# Design review: an antibody Fv against a bacterial DUF3224 protein

A glutamate in a charged loop is the most distinctive residue of this site on the target, a bacterial DUF3224 domain-containing protein. The site also includes hydrophobic strand residues and a second loop with adjacent aspartates.

Target sequence: MAEILFATESKGKGAPVEGREGVFHVGCSGTGSQGESVTFESKVVMTDDGFKEDGTITYAGRRSLKFTTVRSGHMAPRAVSGLNHGAALWTITQGDGEFSGATRLITSNFTFSDQGDVVDNQYVRIYTP

Starting Fv: VH: QVQLVQSGAEVKKPGASVKVSCKASGYTDNRYLDHWVRQAPGQGLEWVGWIMPKTGLPFYAQKFRGRVTMTRDTSISTAYMELSRLRSDDTAVYYCARGKLEDSKDERKDIPWGRGTLVTVSS VL: QAVLTQPPSVSGAPGQRVTISCTGSSSKIRKIPYSHWYQQLPGTAPKLLIYEEDKNPSGVPDRFSGSKSGTSASLAITGLQAEDEADYYCQSNLGLGLYQVFGGGTQLTVL

Co-folded model of the target and the binder:
Amino acid sequence: MAEILFATESKGKGAPVEGREGVFHVGCSGTGSQGESVTFESKVVMTDDGFKEDGTITYAGRRSLKFTTVRSGHMAPRAVSGLNHGAALWTITQGDGEFSGATRLITSNFTFSDQGDVVDNQYVRIYTP
Amino acid sequence: QVQLVQSGAEVKKPGASVKVSCKASGYTDNRYLDHWVRQAPGQGLEWVGWIMPKTGLPFYAQKFRGRVTMTRDTSISTAYMELSRLRSDDTAVYYCARGKLEDSKDERKDIPWGRGTLVTVSS
Amino acid sequence: QAVLTQPPSVSGAPGQRVTISCTGSSSKIRKIPYSHWYQQLPGTAPKLLIYEEDKNPSGVPDRFSGSKSGTSASLAITGLQAEDEADYYCQSNLGLGLYQVFGGGTQLTVL
Repeated sequence: MAEILFATESKGKGAPVEGREGVFHVGCSGTGSQGESVTFESKVVMTDDGFKEDGTITYAGRRSLKFTTVRSGHMAPRAVSGLNHGAALWTITQGDGEFSGATRLITSNFTFSDQGDVVDNQYVRIYTP
Repeated sequence: QVQLVQSGAEVKKPGASVKVSCKASGYTDNRYLDHWVRQAPGQGLEWVGWIMPKTGLPFYAQKFRGRVTMTRDTSISTAYMELSRLRSDDTAVYYCARGKLEDSKDERKDIPWGRGTLVTVSS
Repeated sequence: QAVLTQPPSVSGAPGQRVTISCTGSSSKIRKIPYSHWYQQLPGTAPKLLIYEEDKNPSGVPDRFSGSKSGTSASLAITGLQAEDEADYYCQSNLGLGLYQVFGGGTQLTVL
């Protein structure tokens, strides 16, 4: 079982899904600590205790992980005006390519603005068979 | 048939604070947001903020950040909005309203509103 | 600064059809993702009339309807009645939907 560890920073946008209140699409791109490109797209659903998020991360444009939040993500206003902070744990539900059979966990710590600007700093700790 | 019962009218001097309450009756099992909206005399509706029901975490319109505090006490199904450092242009009717947060199979059908609380700020 | 623009007033005779528009008017709101509509009768709290673009809550008749075309949302009222004389507001969100904005309101006069 191989352990894969690295950090990423991604930037992007969140926007409401058309016709749905409380449902958002988020798309971000960035780089990992090893110089690899990363992109992710997700759907965020606001709940009474935070949010749920499901999505797909693609690394180096050809290998991917699907994820969902563990329990709920959370968010709060920051002291800096116009910004909010949030955090979530993502569990791996599916992987492909060299990530086939991947399990476990990604931490996501992000900020977002009133205008939907997202900065997401993640730490990846995953295991492959 | 949800009812939102708000506290009574208040008269305040500039520089004071006011705390408006909003008590829900008739349900406790729906997921919801507690919104606060105000309306100055002869003017339109202005969103003040909302509070997430279970966490109690608030989000305020930029205009009110630093002066408004929204809280709730789930044991008595009551939400609160406090506005500080009042000025004459804070004179308005303050409404609470509830709406559902997430898409559900039962479709969102109602957003109950309180009857409003008049806050008058005058010397 | 994001705003939702409504005409200040509209009028119609009993039995006629009127529409009220709601348009995003800043670079921050290029497209309205959804709209809610509220009716406010004189001296009363607002009442939800249309939610999530085109859905009617219980007790709101089908002569009130919502729609969207391009960057604008619309409320249509058919079969105008004297009791429809009220103020009407649209509502939507900014960015991630954590922050809400109301339109400026439209005063409907029944002639």

Numbering runs sequentially along each chain and follows no antibody scheme. All structures and binding changes here are computational predictions, not measurements.

## Step 1: heavy-chain R108Y

With heavy-chain R108Y, predicted affinity roughly matches the starting baseline. In CDR-H3, Arg108 forms a salt bridge with target Glu21, the loop glutamate, whereas tyrosine offers it a hydrogen bond. One polar contact appears to substitute for the other, and Arg108 stays.

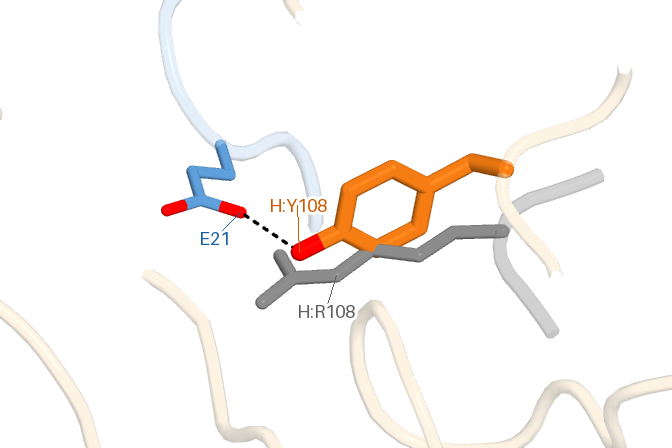
Heavy-chain R108Y beside target Glu21, with the old side chain gray, the new one orange and target residues blue. Here and below, any dashes link polar atoms that lie close in one sampled model; the description keeps to bonds found in a majority of the models.

## Step 2: heavy-chain K105Y

The model suggests that heavy-chain K105Y leaves affinity about where it was. Neither side chain at this CDR-H3 position holds a lasting contact with the target, and some packing lost elsewhere seems to cost little. The baseline is unchanged.

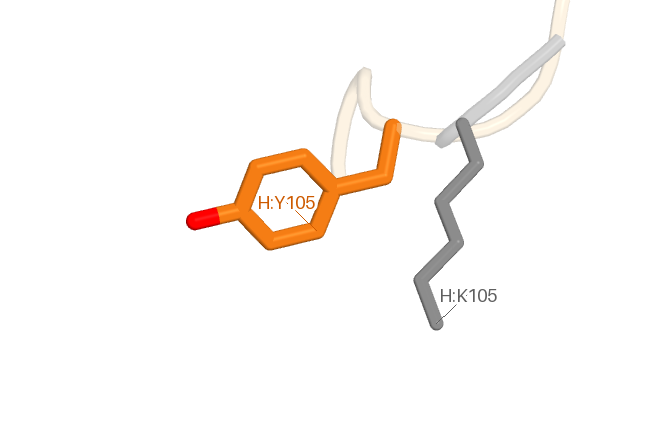
Heavy-chain K105Y, with no target residue near enough to draw.

## Step 3: light-chain Q100R

For light-chain Q100R, the prediction is better binding. Gln100 in CDR-L3 only grazes target Glu21, while the longer, positive arginine packs against it and forms a salt bridge. Light-chain Tyr34 also gains a hydrogen bond to Glu21. Better pairing of that carboxylate plausibly explains the gain, and Q100R enters the baseline.

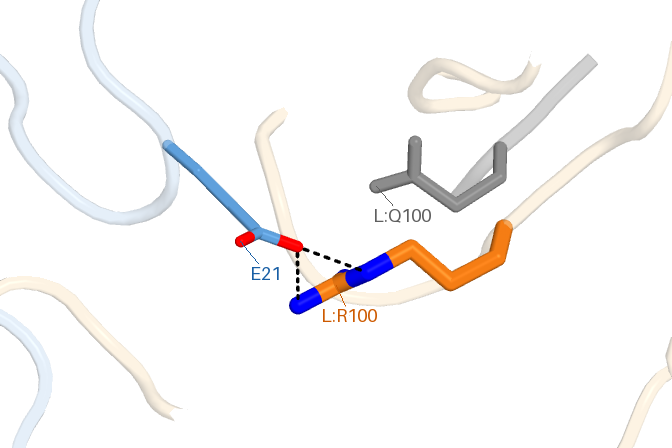
Light-chain Q100R beside target Glu21.

## Step 4: light-chain Y34N, N93Y and G97F

With light-chain Y34N, N93Y and G97F together, predicted affinity rises above the baseline. In CDR-L1, Tyr34 lies against target Gly19, Arg20 and Glu21; the smaller asparagine instead hydrogen-bonds to the target backbone at Val17, Gly19 and Arg20. In CDR-L3, Tyr93 supplies a hydrogen bond to target Glu21, where Asn93 has no stable contact.

Light-chain Gly97 only brushes target Phe24, but phenylalanine covers target Pro16, Glu21 through Phe24, and Met46. Both added burial and new hydrogen bonds may help, though this step cannot separate them. All three mutations carry forward.

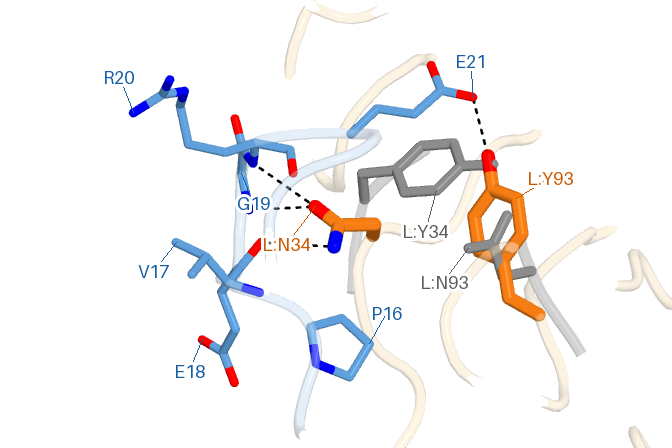
Light-chain Y34N and N93Y with target Pro16 through Glu21.

## Step 5: heavy-chain N30I, light-chain F97Y and Y99N

The model suggests that heavy-chain N30I with light-chain F97Y and Y99N lowers affinity. Heavy-chain position 30, in CDR-H1, stays out of contact. The light-chain ring at 97 leaves the target's Phe24 and Met46 patch and hydrogen-bonds to target Asn84 and Asp114, perhaps because its new hydroxyl needs polar partners. Light-chain Asn99 loses the tyrosine's hydrogen bond to target Asn84. No single mutation can be blamed, and none is kept.

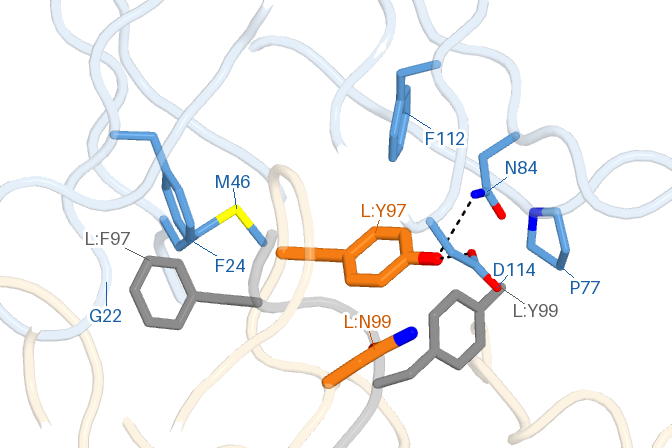
Light-chain F97Y and Y99N with target Phe24, Met46, Asn84, Phe112 and Asp114.

## Step 6: heavy-chain K54H

For heavy-chain K54H, the prediction is far worse binding. Lys54 in CDR-H2 rests against target Asp48 and Asp49 and shares a backbone hydrogen bond with Asp48. The histidine variant yields no reliable bound structure, so its contacts are unknown. A shorter, mostly neutral ring may suit this acidic loop poorly. Lys54 stays.

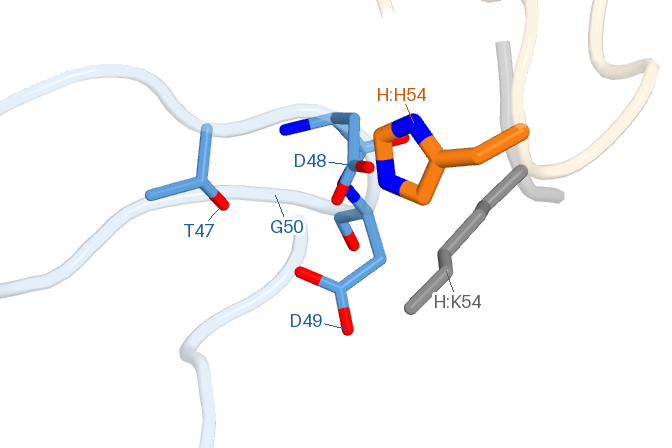
Heavy-chain K54H laid onto the baseline pose, with target Thr47 through Gly50.

## Step 7: light-chain Y99D

With light-chain Y99D, predicted affinity falls far below the baseline. Tyr99 in CDR-L3 packs against target Asn84 and hydrogen-bonds to it, but the model cannot place the aspartate variant with confidence. Repulsion from nearby target Asp114 is a possible cause. The mutation is dropped.

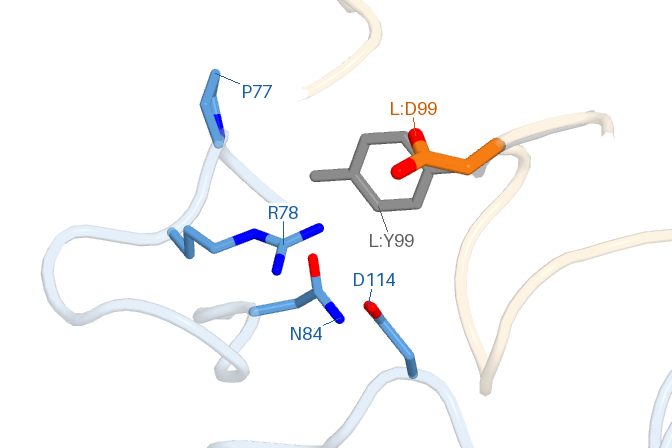
Light-chain Y99D laid onto the baseline pose, with target Pro77, Arg78, Asn84 and Asp114.

## Step 8: heavy-chain K54Y

The model suggests that heavy-chain K54Y leaves affinity lower than before. Tyrosine still touches target Asp49 but loses the lysine's contacts with Asp48, and heavy-chain Met52 and Thr55 also lose packing on these aspartates. As with histidine, a ring seems a poor replacement for a flexible cation, so Lys54 remains.

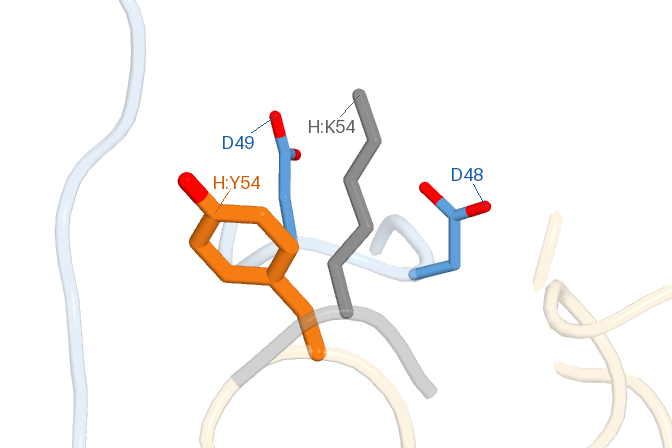
Heavy-chain K54Y beside target Asp48 and Asp49.

## Step 9: light-chain F97L

For light-chain F97L, the prediction is worse binding. Leucine keeps contact with target Gly22 and Phe24 but no longer reaches Pro16, Glu21, Val23 or Met46. This isolated change suggests that the broad aromatic ring contributes something a smaller hydrophobic group cannot. Phe97 stays.

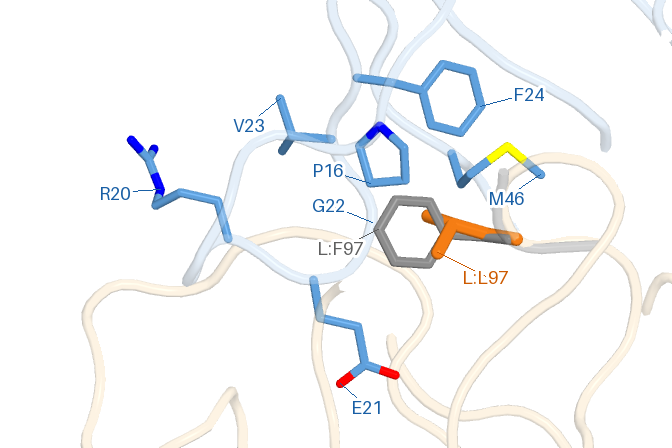
Light-chain F97L with target Pro16, Arg20 through Phe24, and Met46.

## Step 10: heavy-chain E102G

With heavy-chain E102G, predicted affinity increases over the baseline. Glu102 in CDR-H3 forms a salt bridge with target Arg20 and touches Val23 and Val45. Glycine gives these up, yet both it and heavy-chain Asp103 gain backbone-to-backbone hydrogen bonds with target Met46. Removing the side chain probably lets the loop approach the target strand. E102G carries forward.

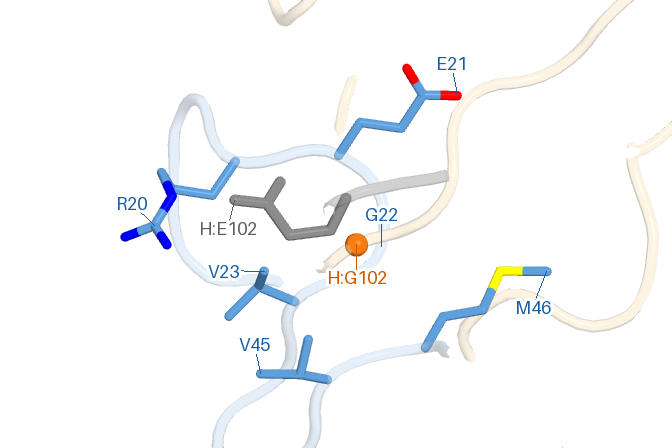
Heavy-chain E102G with target Arg20 through Val23, Val45 and Met46.

## Step 11: heavy-chain K105Y

The model suggests that heavy-chain K105Y, on the current baseline, lowers affinity. Again neither residue engages the target, although heavy-chain Trp50, Met52 and Leu101 lose packing on target Met46, Gly50 and Thr47, respectively. Any effect is presumably indirect, and the contrast with step 2 suggests that it depends on the surrounding sequence. Lys105 stays.

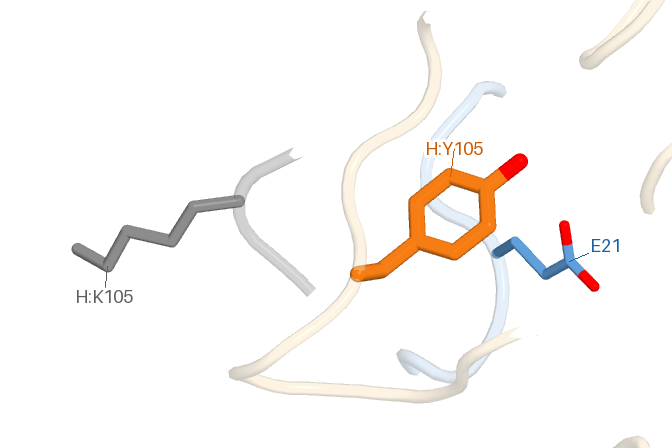
Heavy-chain K105Y with target Glu21, the earlier binder laid onto the new pose.

## Step 12: light-chain R100L

For light-chain R100L, the prediction is worse binding. By now Arg100 has no persistent target contact, and leucine makes none, so direct contacts do not explain the result. Arginine may offer longer-range attraction to target Glu21 or support the shape of CDR-L3. It is retained.

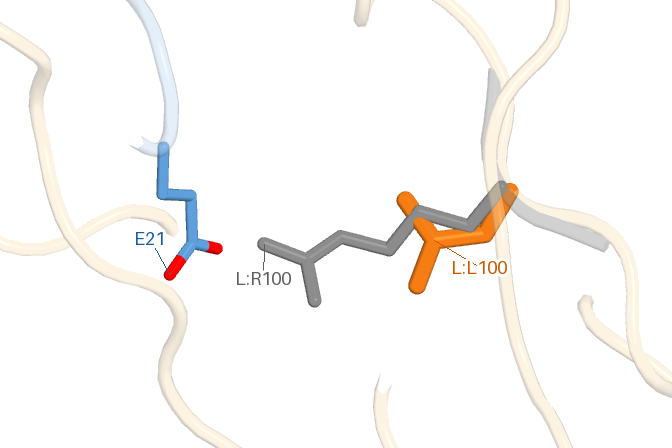
Light-chain R100L near target Glu21.

## Step 13: heavy-chain G102L

With heavy-chain G102L, predicted affinity drops below the baseline. Leucine touches target Glu21, Gly22 and Met46 but forfeits the backbone hydrogen bond to Met46, and heavy-chain Trp50 loses its packing there too. Close backbone approach again seems worth more than side-chain contact, and Gly102 stays.

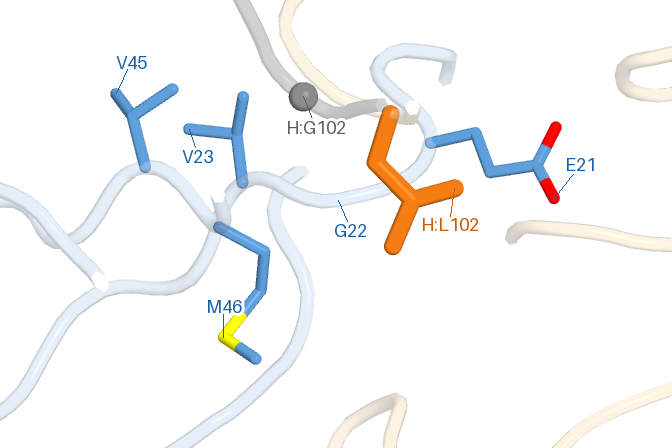
Heavy-chain G102L with target Glu21 through Val23, Val45 and Met46.

## Step 14: light-chain Y99Q

The model suggests that light-chain Y99Q leaves affinity higher than before. Tyr99 now only packs against target Asn84, and glutamine merely skims target Phe112 and Asp114, so its own contacts explain little.

Elsewhere, heavy-chain Phe59 gains packing on target Asn84 and Phe112, and heavy-chain Lys54 trades its backbone hydrogen bond with target Asp48 for a salt bridge. Heavy-chain Asp103 loses its bond to target Met46. A slimmer, neutral residue may let the interface resettle without the charge that aspartate brings. Y99Q joins the baseline.

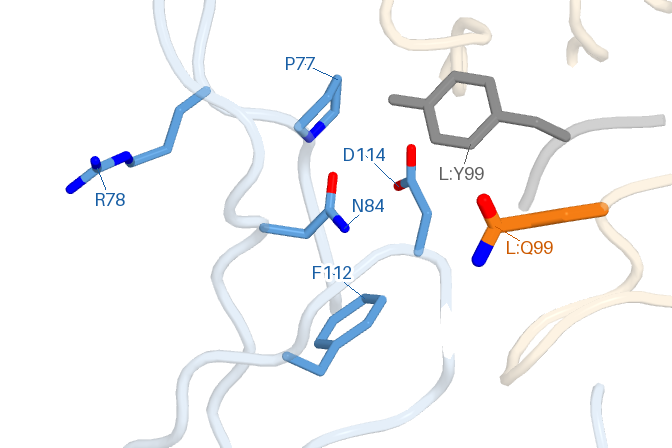
Light-chain Y99Q with target Pro77, Arg78, Asn84, Phe112 and Asp114.

## Step 15: light-chain E52D

For light-chain E52D, the prediction is no clear difference. Glu52 in CDR-L2 hydrogen-bonds to the backbone of target Glu21 while sitting near its negative charge. The shorter aspartate loses both interactions and rests against target Gly19. The lost bond and relieved repulsion may cancel, and Glu52 stays.

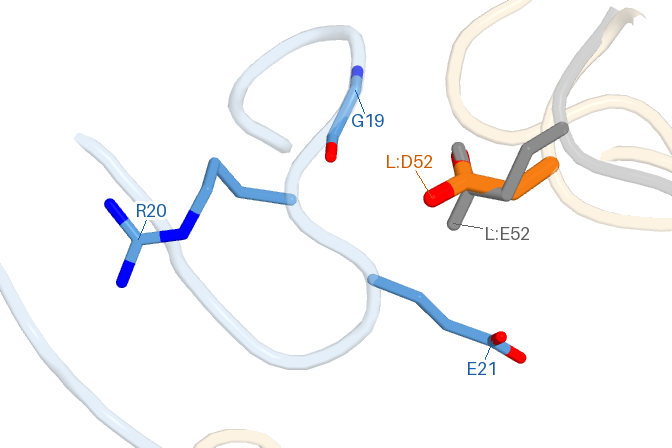
Light-chain E52D with target Gly19, Arg20 and Glu21.

## Step 16: heavy-chain K100H, L101F and G102F

With heavy-chain K100H, L101F and G102F, predicted affinity falls far below the baseline. Within CDR-H3, His100 loses the lysine's contact with target Glu21, while Phe101 covers target Met46 through Asp48 as leucine does. Phe102 exchanges the backbone hydrogen bond to target Met46 for packing, and heavy-chain Leu33 and Trp50 lose contact with that methionine. This resembles G102L, but the loss cannot be assigned to one mutation. All three are dropped.

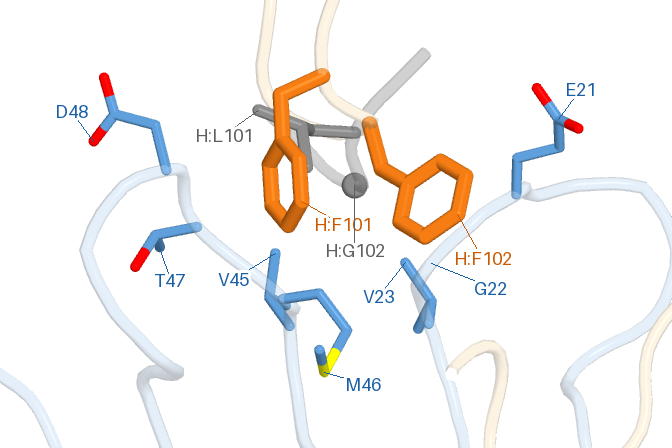
Heavy-chain L101F and G102F with target Glu21 through Val23 and Val45 through Asp48.

## The resulting design

The best design is the baseline from step 14, predicted to bind far better than the start, with a confidently modelled interface. It carries heavy-chain E102G and light-chain Y34N, N93Y, G97F, Y99Q and Q100R.

Final Fv: VH: QVQLVQSGAEVKKPGASVKVSCKASGYTDNRYLDHWVRQAPGQGLEWVGWIMPKTGLPFYAQKFRGRVTMTRDTSISTAYMELSRLRSDDTAVYYCARGKLGDSKDERKDIPWGRGTLVTVSS VL: QAVLTQPPSVSGAPGQRVTISCTGSSSKIRKIPNSHWYQQLPGTAPKLLIYEEDKNPSGVPDRFSGSKSGTSASLAITGLQAEDEADYYCQSYLGLFLQRVFGGGTQLTVL

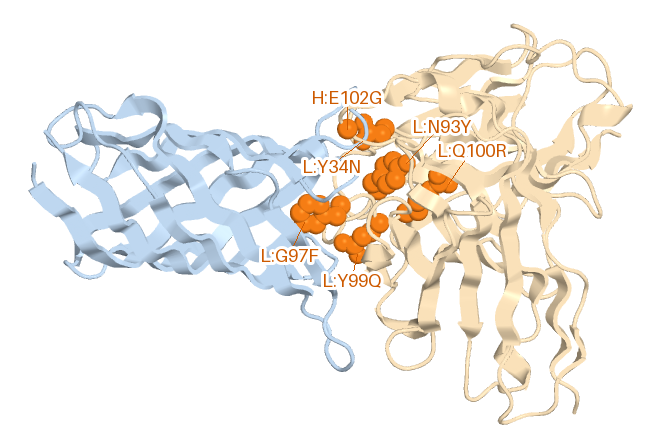
The final complex, with the target pale blue, the binder pale orange and side chains that differ from the start as orange spheres.

## What the target wants

Around target Glu21, the predictions favor hydrogen-bond donors and nearby positive charge. Light-chain His36 and Tyr93 bond to that glutamate, light-chain Asn34 bonds to the backbone of target Val17, and light-chain Lys68 pairs with target Glu18. Arginine is preferred at light-chain 100, even without a lasting contact.

On the hydrophobic strands, they favor broad nonpolar side chains. Light-chain Phe97 ends up against target Val44, Met46, Phe51, Met75 and Phe112, while light-chain Leu96 and Leu98 cover target Phe24. Heavy-chain Trp50 and Phe59 extend this packing. Beside target Met46, glycine at heavy-chain 102 allows backbone pairing, and at target Asp48 the favored partner is heavy-chain Lys54. Light-chain 99 does best with neutral glutamine among the residues tried.

The predictions argue against rings at heavy-chain 54, bulk at heavy-chain 102, tyrosine at heavy-chain 105, leucine at light-chain 97 or 100, and aspartate at light-chain 99.